# Designing a nanobody against a DUF2019 protein

The target is a DUF2019 domain-containing protein from Bacteroidota, possibly one domain of a longer chain. The site is mostly helical, with exposed hydrophobic side chains and charged residues around them. All structures and binding outcomes here come from computer prediction, and none has been tested experimentally.

Target sequence: MDKLITDYIELATNHVELLFDGDSKKANKIHKKLMDIVLKIRKDKSLHGLYFDLLENKIITVRMWTAVEFSNTFEEKALRKLIEIEKLDSILSLTAYSLIDSIKKGMIKKVNWIDE

Starting nanobody: QVQLQESGGGLVQAGGSLRLSCAASGGVSSINIMAWFRQAPGKAREFAAGIFVERGRTDYEDSVKGRFTISRDNAKNTMYLQMNSLKPEDTAVYYCAALVIVFYPEEGIFNLELYWGKGTQVTVSS

Predicted structure:
């Protein structure tokens, strides 16, 4: 599996873990690395299929991050994934609920995953 | 900068009740979710209860459902946790948390920012 994809999975997982363990400084450093990785994946067309497949990843936080990435181009699928997370009894369910609300309000910048 | 201050912890007999408070200040309008986490000795910090600020939706961890009630006073920016039918296994440090979802419109990405209180001790004796 490509290094950028495996780094994305690790960073998305570690970010939420550090955040809820109370280590906001490390979580913010992880987020900065995650943003850089996301921008690189977006530029590399050969990775877009693998990235899209992460909507089905076994790790909840990976599905959450990825659903937001695809929410403008594949809104119905992205919302379904967030609704699955919303049904859990955890802080992530409330987070998914808030993200769904934000997507419906158009608060997430549009990313074009389909070329002309 | 969001700041959180808990109060209301203490020692209580099993079957008793306590009410925790968390007063929020600084950047309060940006808070999406307020929550209580707890950390028992030798265990990881875990979610107990949460509320989505804008619409008042609540969620609870299974072991506290029906015993704990989270609520919020919008005018005071204060969250409460009413804890009834307390058990020795509820003994923990209880942390107030505030989650902010931050959007970066130029990058088209988001972050989660989580602010924590210092915690308040709850001890339930048999």

Numbering is sequential along each chain, with no antibody scheme. Each mutant is built on and compared with the working design, the best one so far.

## 1. Y104F + P105Q

This mutant is a better predicted binder and becomes the working design. In CDR3, F104 lies against target H31 as the tyrosine did, while Q105, like the proline, only grazes target K109. These contacts don't explain the gain, and neither substitution can be credited alone.

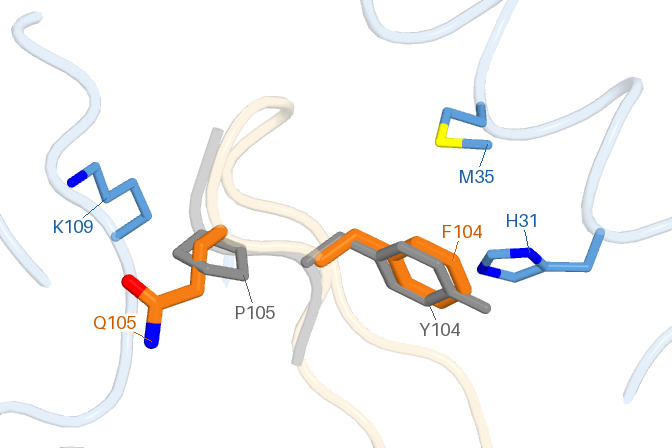
Y104F + P105Q near target H31, M35 and K109, with old side chains gray, new ones orange and target residues blue. Here and below, any dashes link polar atoms that lie close in one sampled model; the text counts only contacts that most of the models share.

## 2. R57D

The modelled interaction gets weaker. R57, in CDR2, forms a salt bridge and a backbone hydrogen bond with target E86 and rests against target Y97. Aspartate manages only a hydrogen bond to Y97. A short, negative side chain probably suits this spot beside a glutamate poorly.

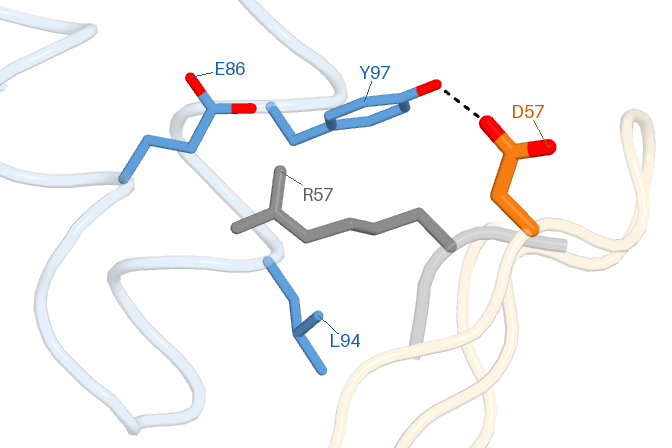
R57D with target E86, L94 and Y97.

## 3. E54Q + R57N

The result is a poorer predicted binder. In CDR2, Q54 removes a like-charge pairing with target D101 but trades the salt bridge to target K105 for a hydrogen bond. N57 holds target Y97 and loses target E86. Either loss could be responsible.

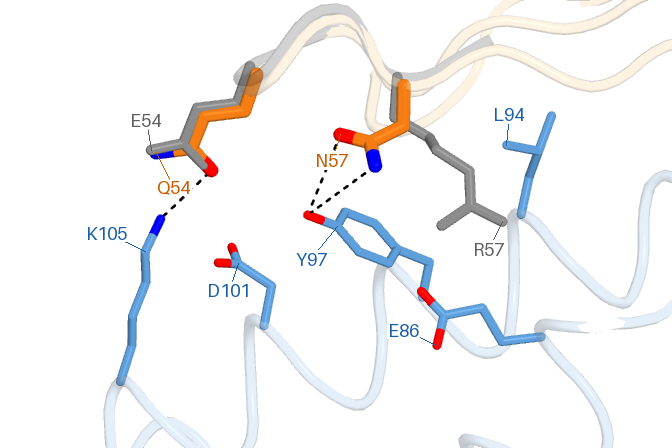
E54Q + R57N with target E86, Y97, D101 and K105.

## 4. G50P

Here the modelled interaction gets much weaker. G50, in CDR2, just brushes target L94, and proline makes no lasting contact. Nearby, binder F52 comes off target Y97 and S98, suggesting that proline's constrained backbone displaces its neighbours.

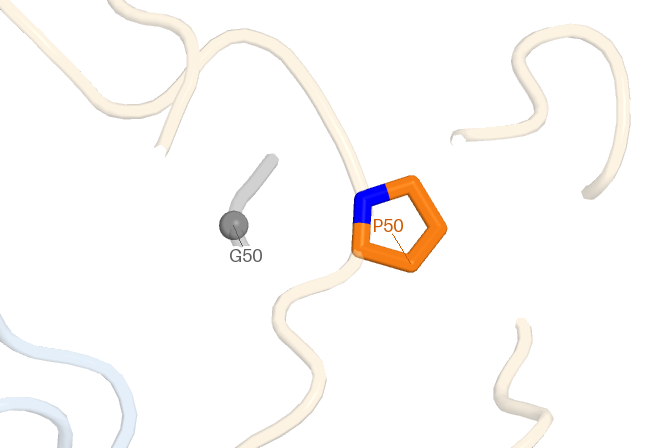
G50P, with the old binder laid onto the new pose and no target residue close enough to draw.

## 5. G108S + F110H

This CDR3 pair makes a much poorer predicted binder. S108 preserves the backbone hydrogen bond to target R42. F110 sits against target W65, V68 and L99, and histidine loses the L99 contact. A smaller, polar ring plausibly fits that hydrophobic patch badly, though the serine may also contribute.

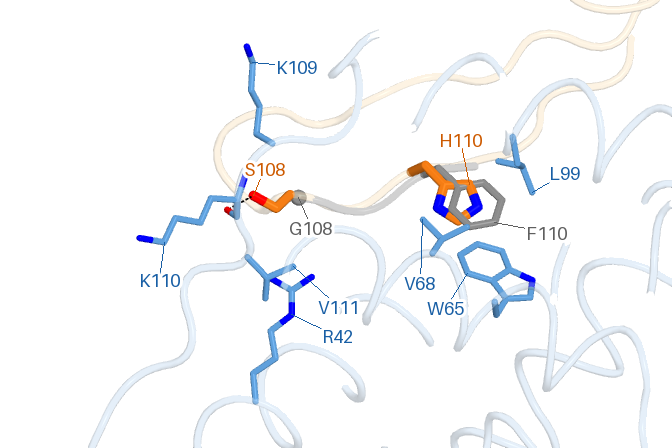
G108S + F110H with target R42, W65, V68 and L99.

## 6. N32Y + R57F

The modelled interaction weakens. In CDR1, Y32 leans on target S98 where asparagine made a hydrogen bond. F57 covers target L94 and Y97 but gives up target E86. Both replace polar bonds with packing, so the cost cannot be pinned on either.

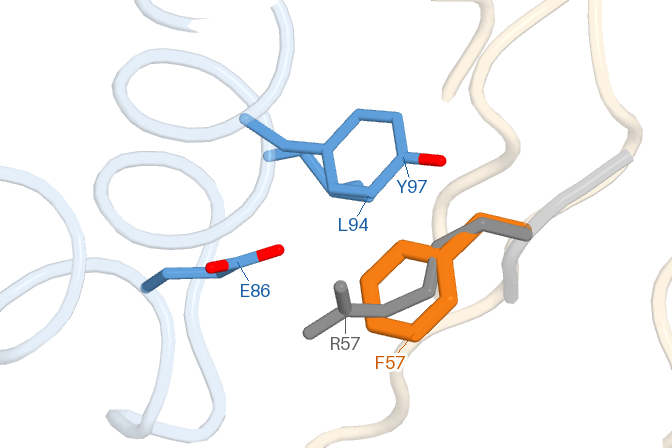
R57F with target E86, L94 and Y97.

## 7. D59F + L114H

A much poorer predicted binder results. In CDR2, F59 removes a like-charge pairing with target D89 and reaches target Y97, but loses the hydrogen bond to target S93. In CDR3, L114 touches target L19 and F20, whereas histidine keeps only L19. Uncovering the hydrophobic F20 may be part of the penalty.

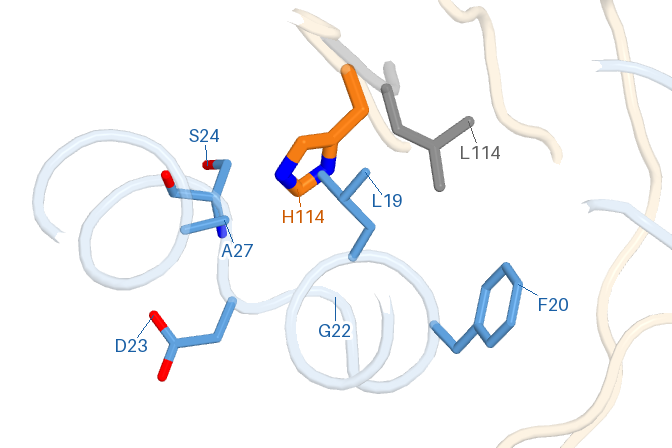
L114H with target L19, F20 and S24.

## 8. R57S + I101T

The modelled interaction is far weaker. S57 has no stable contact, abandoning target E86 and Y97. In CDR3, I101 packs against target S98 and L99, while threonine scarcely reaches the surface. Both smaller side chains probably leave gaps.

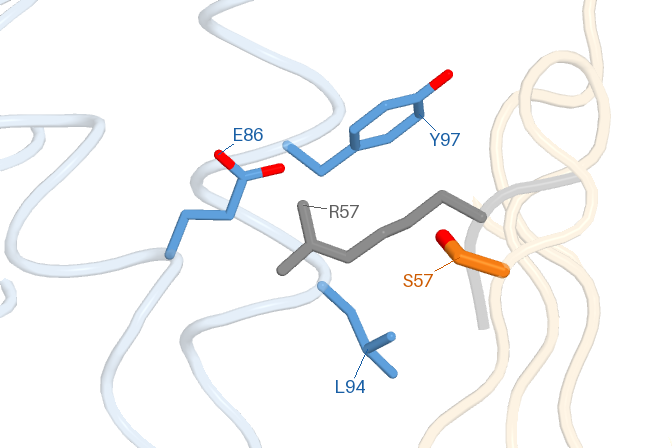
R57S with target E86, L94 and Y97.

## 9. I33V + R57K

Predicted binding is essentially unchanged, and the working design stays. V33, in CDR1, retains target L94 but loses T95. K57 still lies along target E86 and Y97, without arginine's salt bridge or hydrogen bond. Those bonds may therefore be dispensable when a long side chain remains.

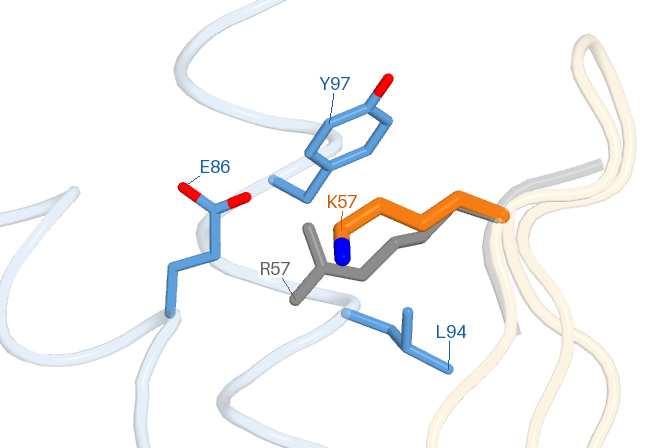
R57K with target E86, L94 and Y97.

## 10. N32S + I33L

This CDR1 mutant is a much poorer predicted binder. S32 loses the hydrogen bond to target S98, and L33 keeps target L94 but not T95. Valine lost T95 too without an overall penalty, so the serine or leucine's different branching is a likelier cause.

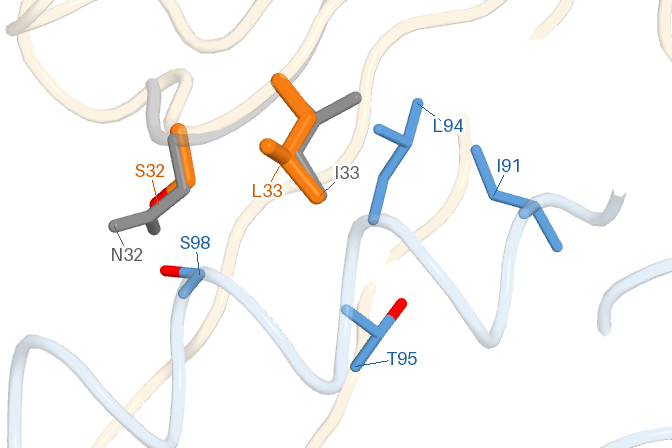
N32S + I33L with target I91, L94, T95 and S98.

## 11. G108T

The modelled interaction gets weaker. Threonine keeps the backbone bond to target R42, adds another hydrogen bond to it and touches target K109. Elsewhere, however, binder F103 leaves target M107, and binder N32 and R57 lose hydrogen bonds. Glycine may allow a loop shape worth more than the added contacts.

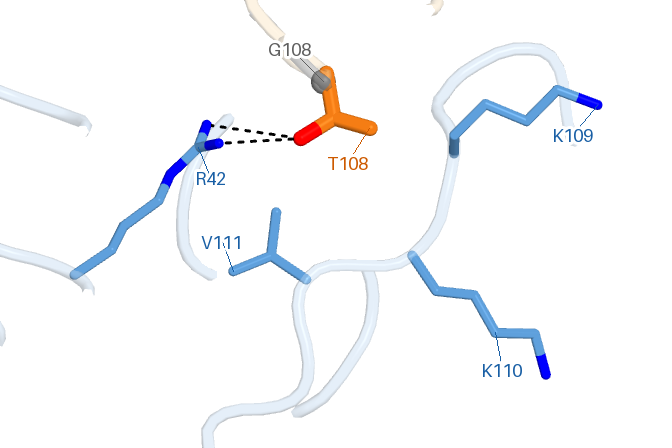
G108T with target R42, K109, K110 and V111.

## 12. G50V + F104N

This is a much poorer predicted binder, and the model cannot place it reliably, so its contacts are unknown. Valine adds bulk where glycine sat close to target L94, and asparagine removes the ring that met target H31. Either could matter, although position 50 has now featured in both a proline and a valine setback.

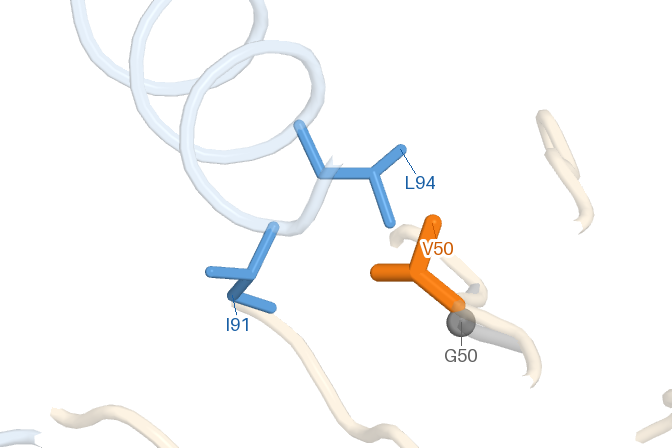
G50V near target I91 and L94, with the mutant laid onto the earlier design's pose.

## 13. F110G + N111E

The modelled interaction weakens sharply. G110 retains the backbone bond to target H31 but leaves target W65, V68 and L99 without the ring. N111 hydrogen-bonds to target H15 and N28, and glutamate loses both, resting on target K32 instead. The pair appears to strip CDR3 of hydrophobic and polar anchors together.

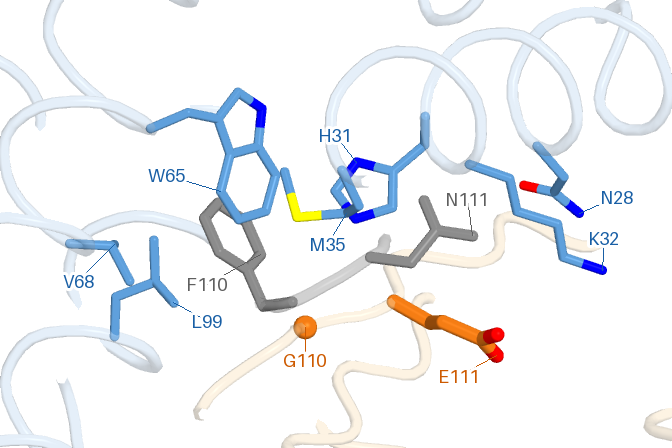
F110G + N111E with target N28, H31, K32, W65, V68 and L99.

## 14. F103L

This gives a better predicted binder and is carried forward. Phenylalanine lay against target S102, M107 and I108, while leucine only skims M107. Meanwhile binder I33, A35 and L99 all gain contact with target I91. The smaller CDR3 side chain may let the nanobody settle more closely there.

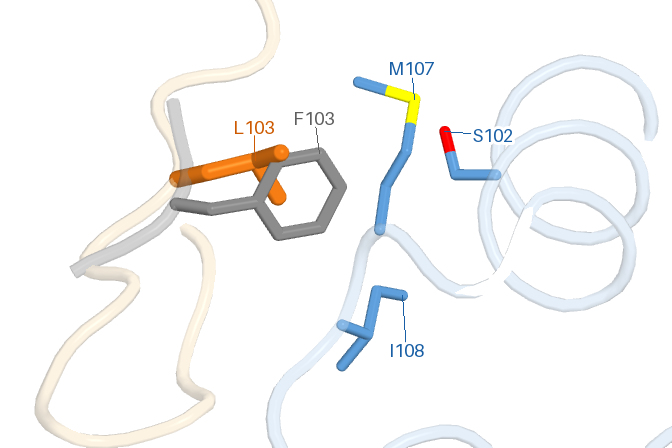
F103L with target S102, M107 and I108.

## 15. R57M + F110Y

The modelled interaction is weaker. M57 keeps target L94 and Y97 but loses target E86. Y110 still contacts target W65, V68 and L99, but loses M64 and the backbone bond to W65. The added hydroxyl may fit this patch poorly, though methionine's share is unknown.

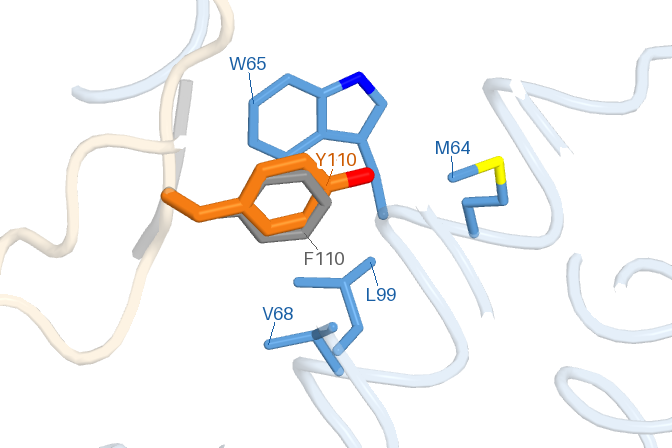
F110Y with target M64, W65, V68 and L99.

## 16. R57K + I109H

The modelled interaction gets stronger, and both substitutions join the working design. K57 keeps target L94 and Y97 while losing E86. In CDR3, I109 touched target M35, V38 and R42; histidine keeps M35, reaches target W65 and E69, and hydrogen-bonds to target H31. Binder Q105 also gains hydrogen bonds to the backbone of target M107 and K109. A polar ring plausibly suits this mixed surface, but H109 is never tested alone.

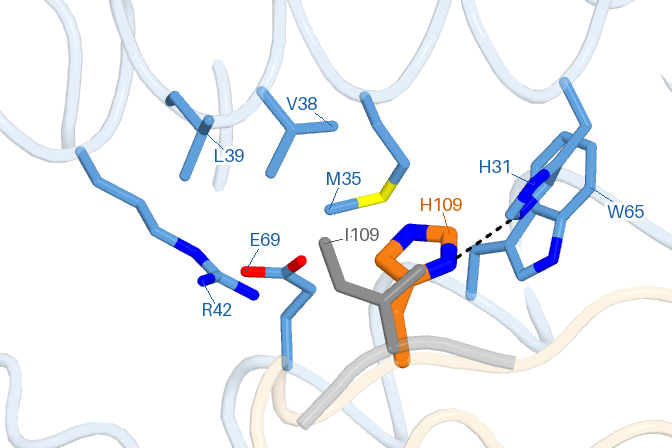
I109H with target H31, M35, V38, R42, W65 and E69.

## 17. K57Y

Predicted binding stays about the same, so lysine is retained. Tyrosine covers target L94 and Y97 just as lysine does, suggesting that in this design reach matters more than positive charge.

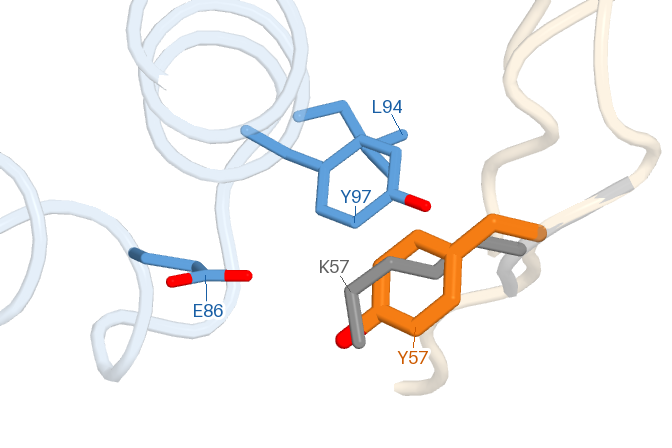
K57Y with target E86, L94 and Y97.

## The final design

The best design is mutant 16, carrying R57K + F103L + Y104F + P105Q + I109H. It is a far better predicted binder than the start, with a confidently modelled interface.

Final sequence: QVQLQESGGGLVQAGGSLRLSCAASGGVSSINIMAWFRQAPGKAREFAAGIFVERGKTDYEDSVKGRFTISRDNAKNTMYLQMNSLKPEDTAVYYCAALVIVLFQEEGHFNLELYWGKGTQVTVSS

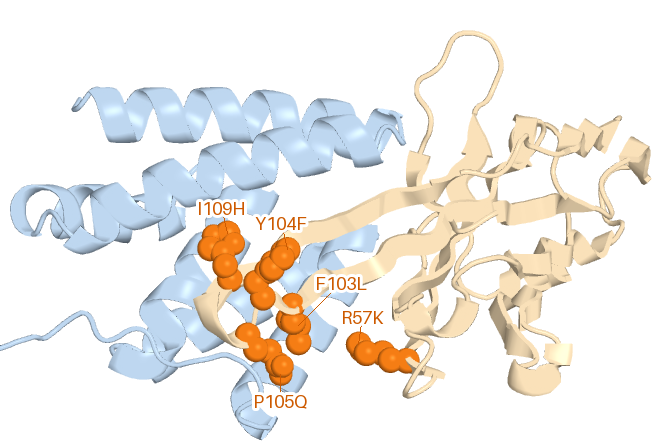
The final complex, target pale blue and binder pale orange, with side chains changed from the start as orange spheres.

## What this target wants

The predictions favor hydrophobic coverage by CDR3: binder F110 on target M64, W65, V68 and L99, and binder L112 and L114 around target L19 and F20. Beside these, binder H109 and N111 supply hydrogen bonds to target H31, H15 and N28. Leucine is preferred to phenylalanine at binder position 103.

Target I91 and L94 form another hydrophobic contact area, met by binder I33 and its neighbours. Binder position 57 appears to want a long or aromatic side chain over target L94 and Y97, with the salt bridge to target E86 optional. Binder E54 and R55 pair with target K105 and D101.

The predictions argue against replacing the binder's glycines at 50 and 108, putting a short side chain at 57, or making 101, 110 or 114 more polar, although much of that evidence comes from paired substitutions.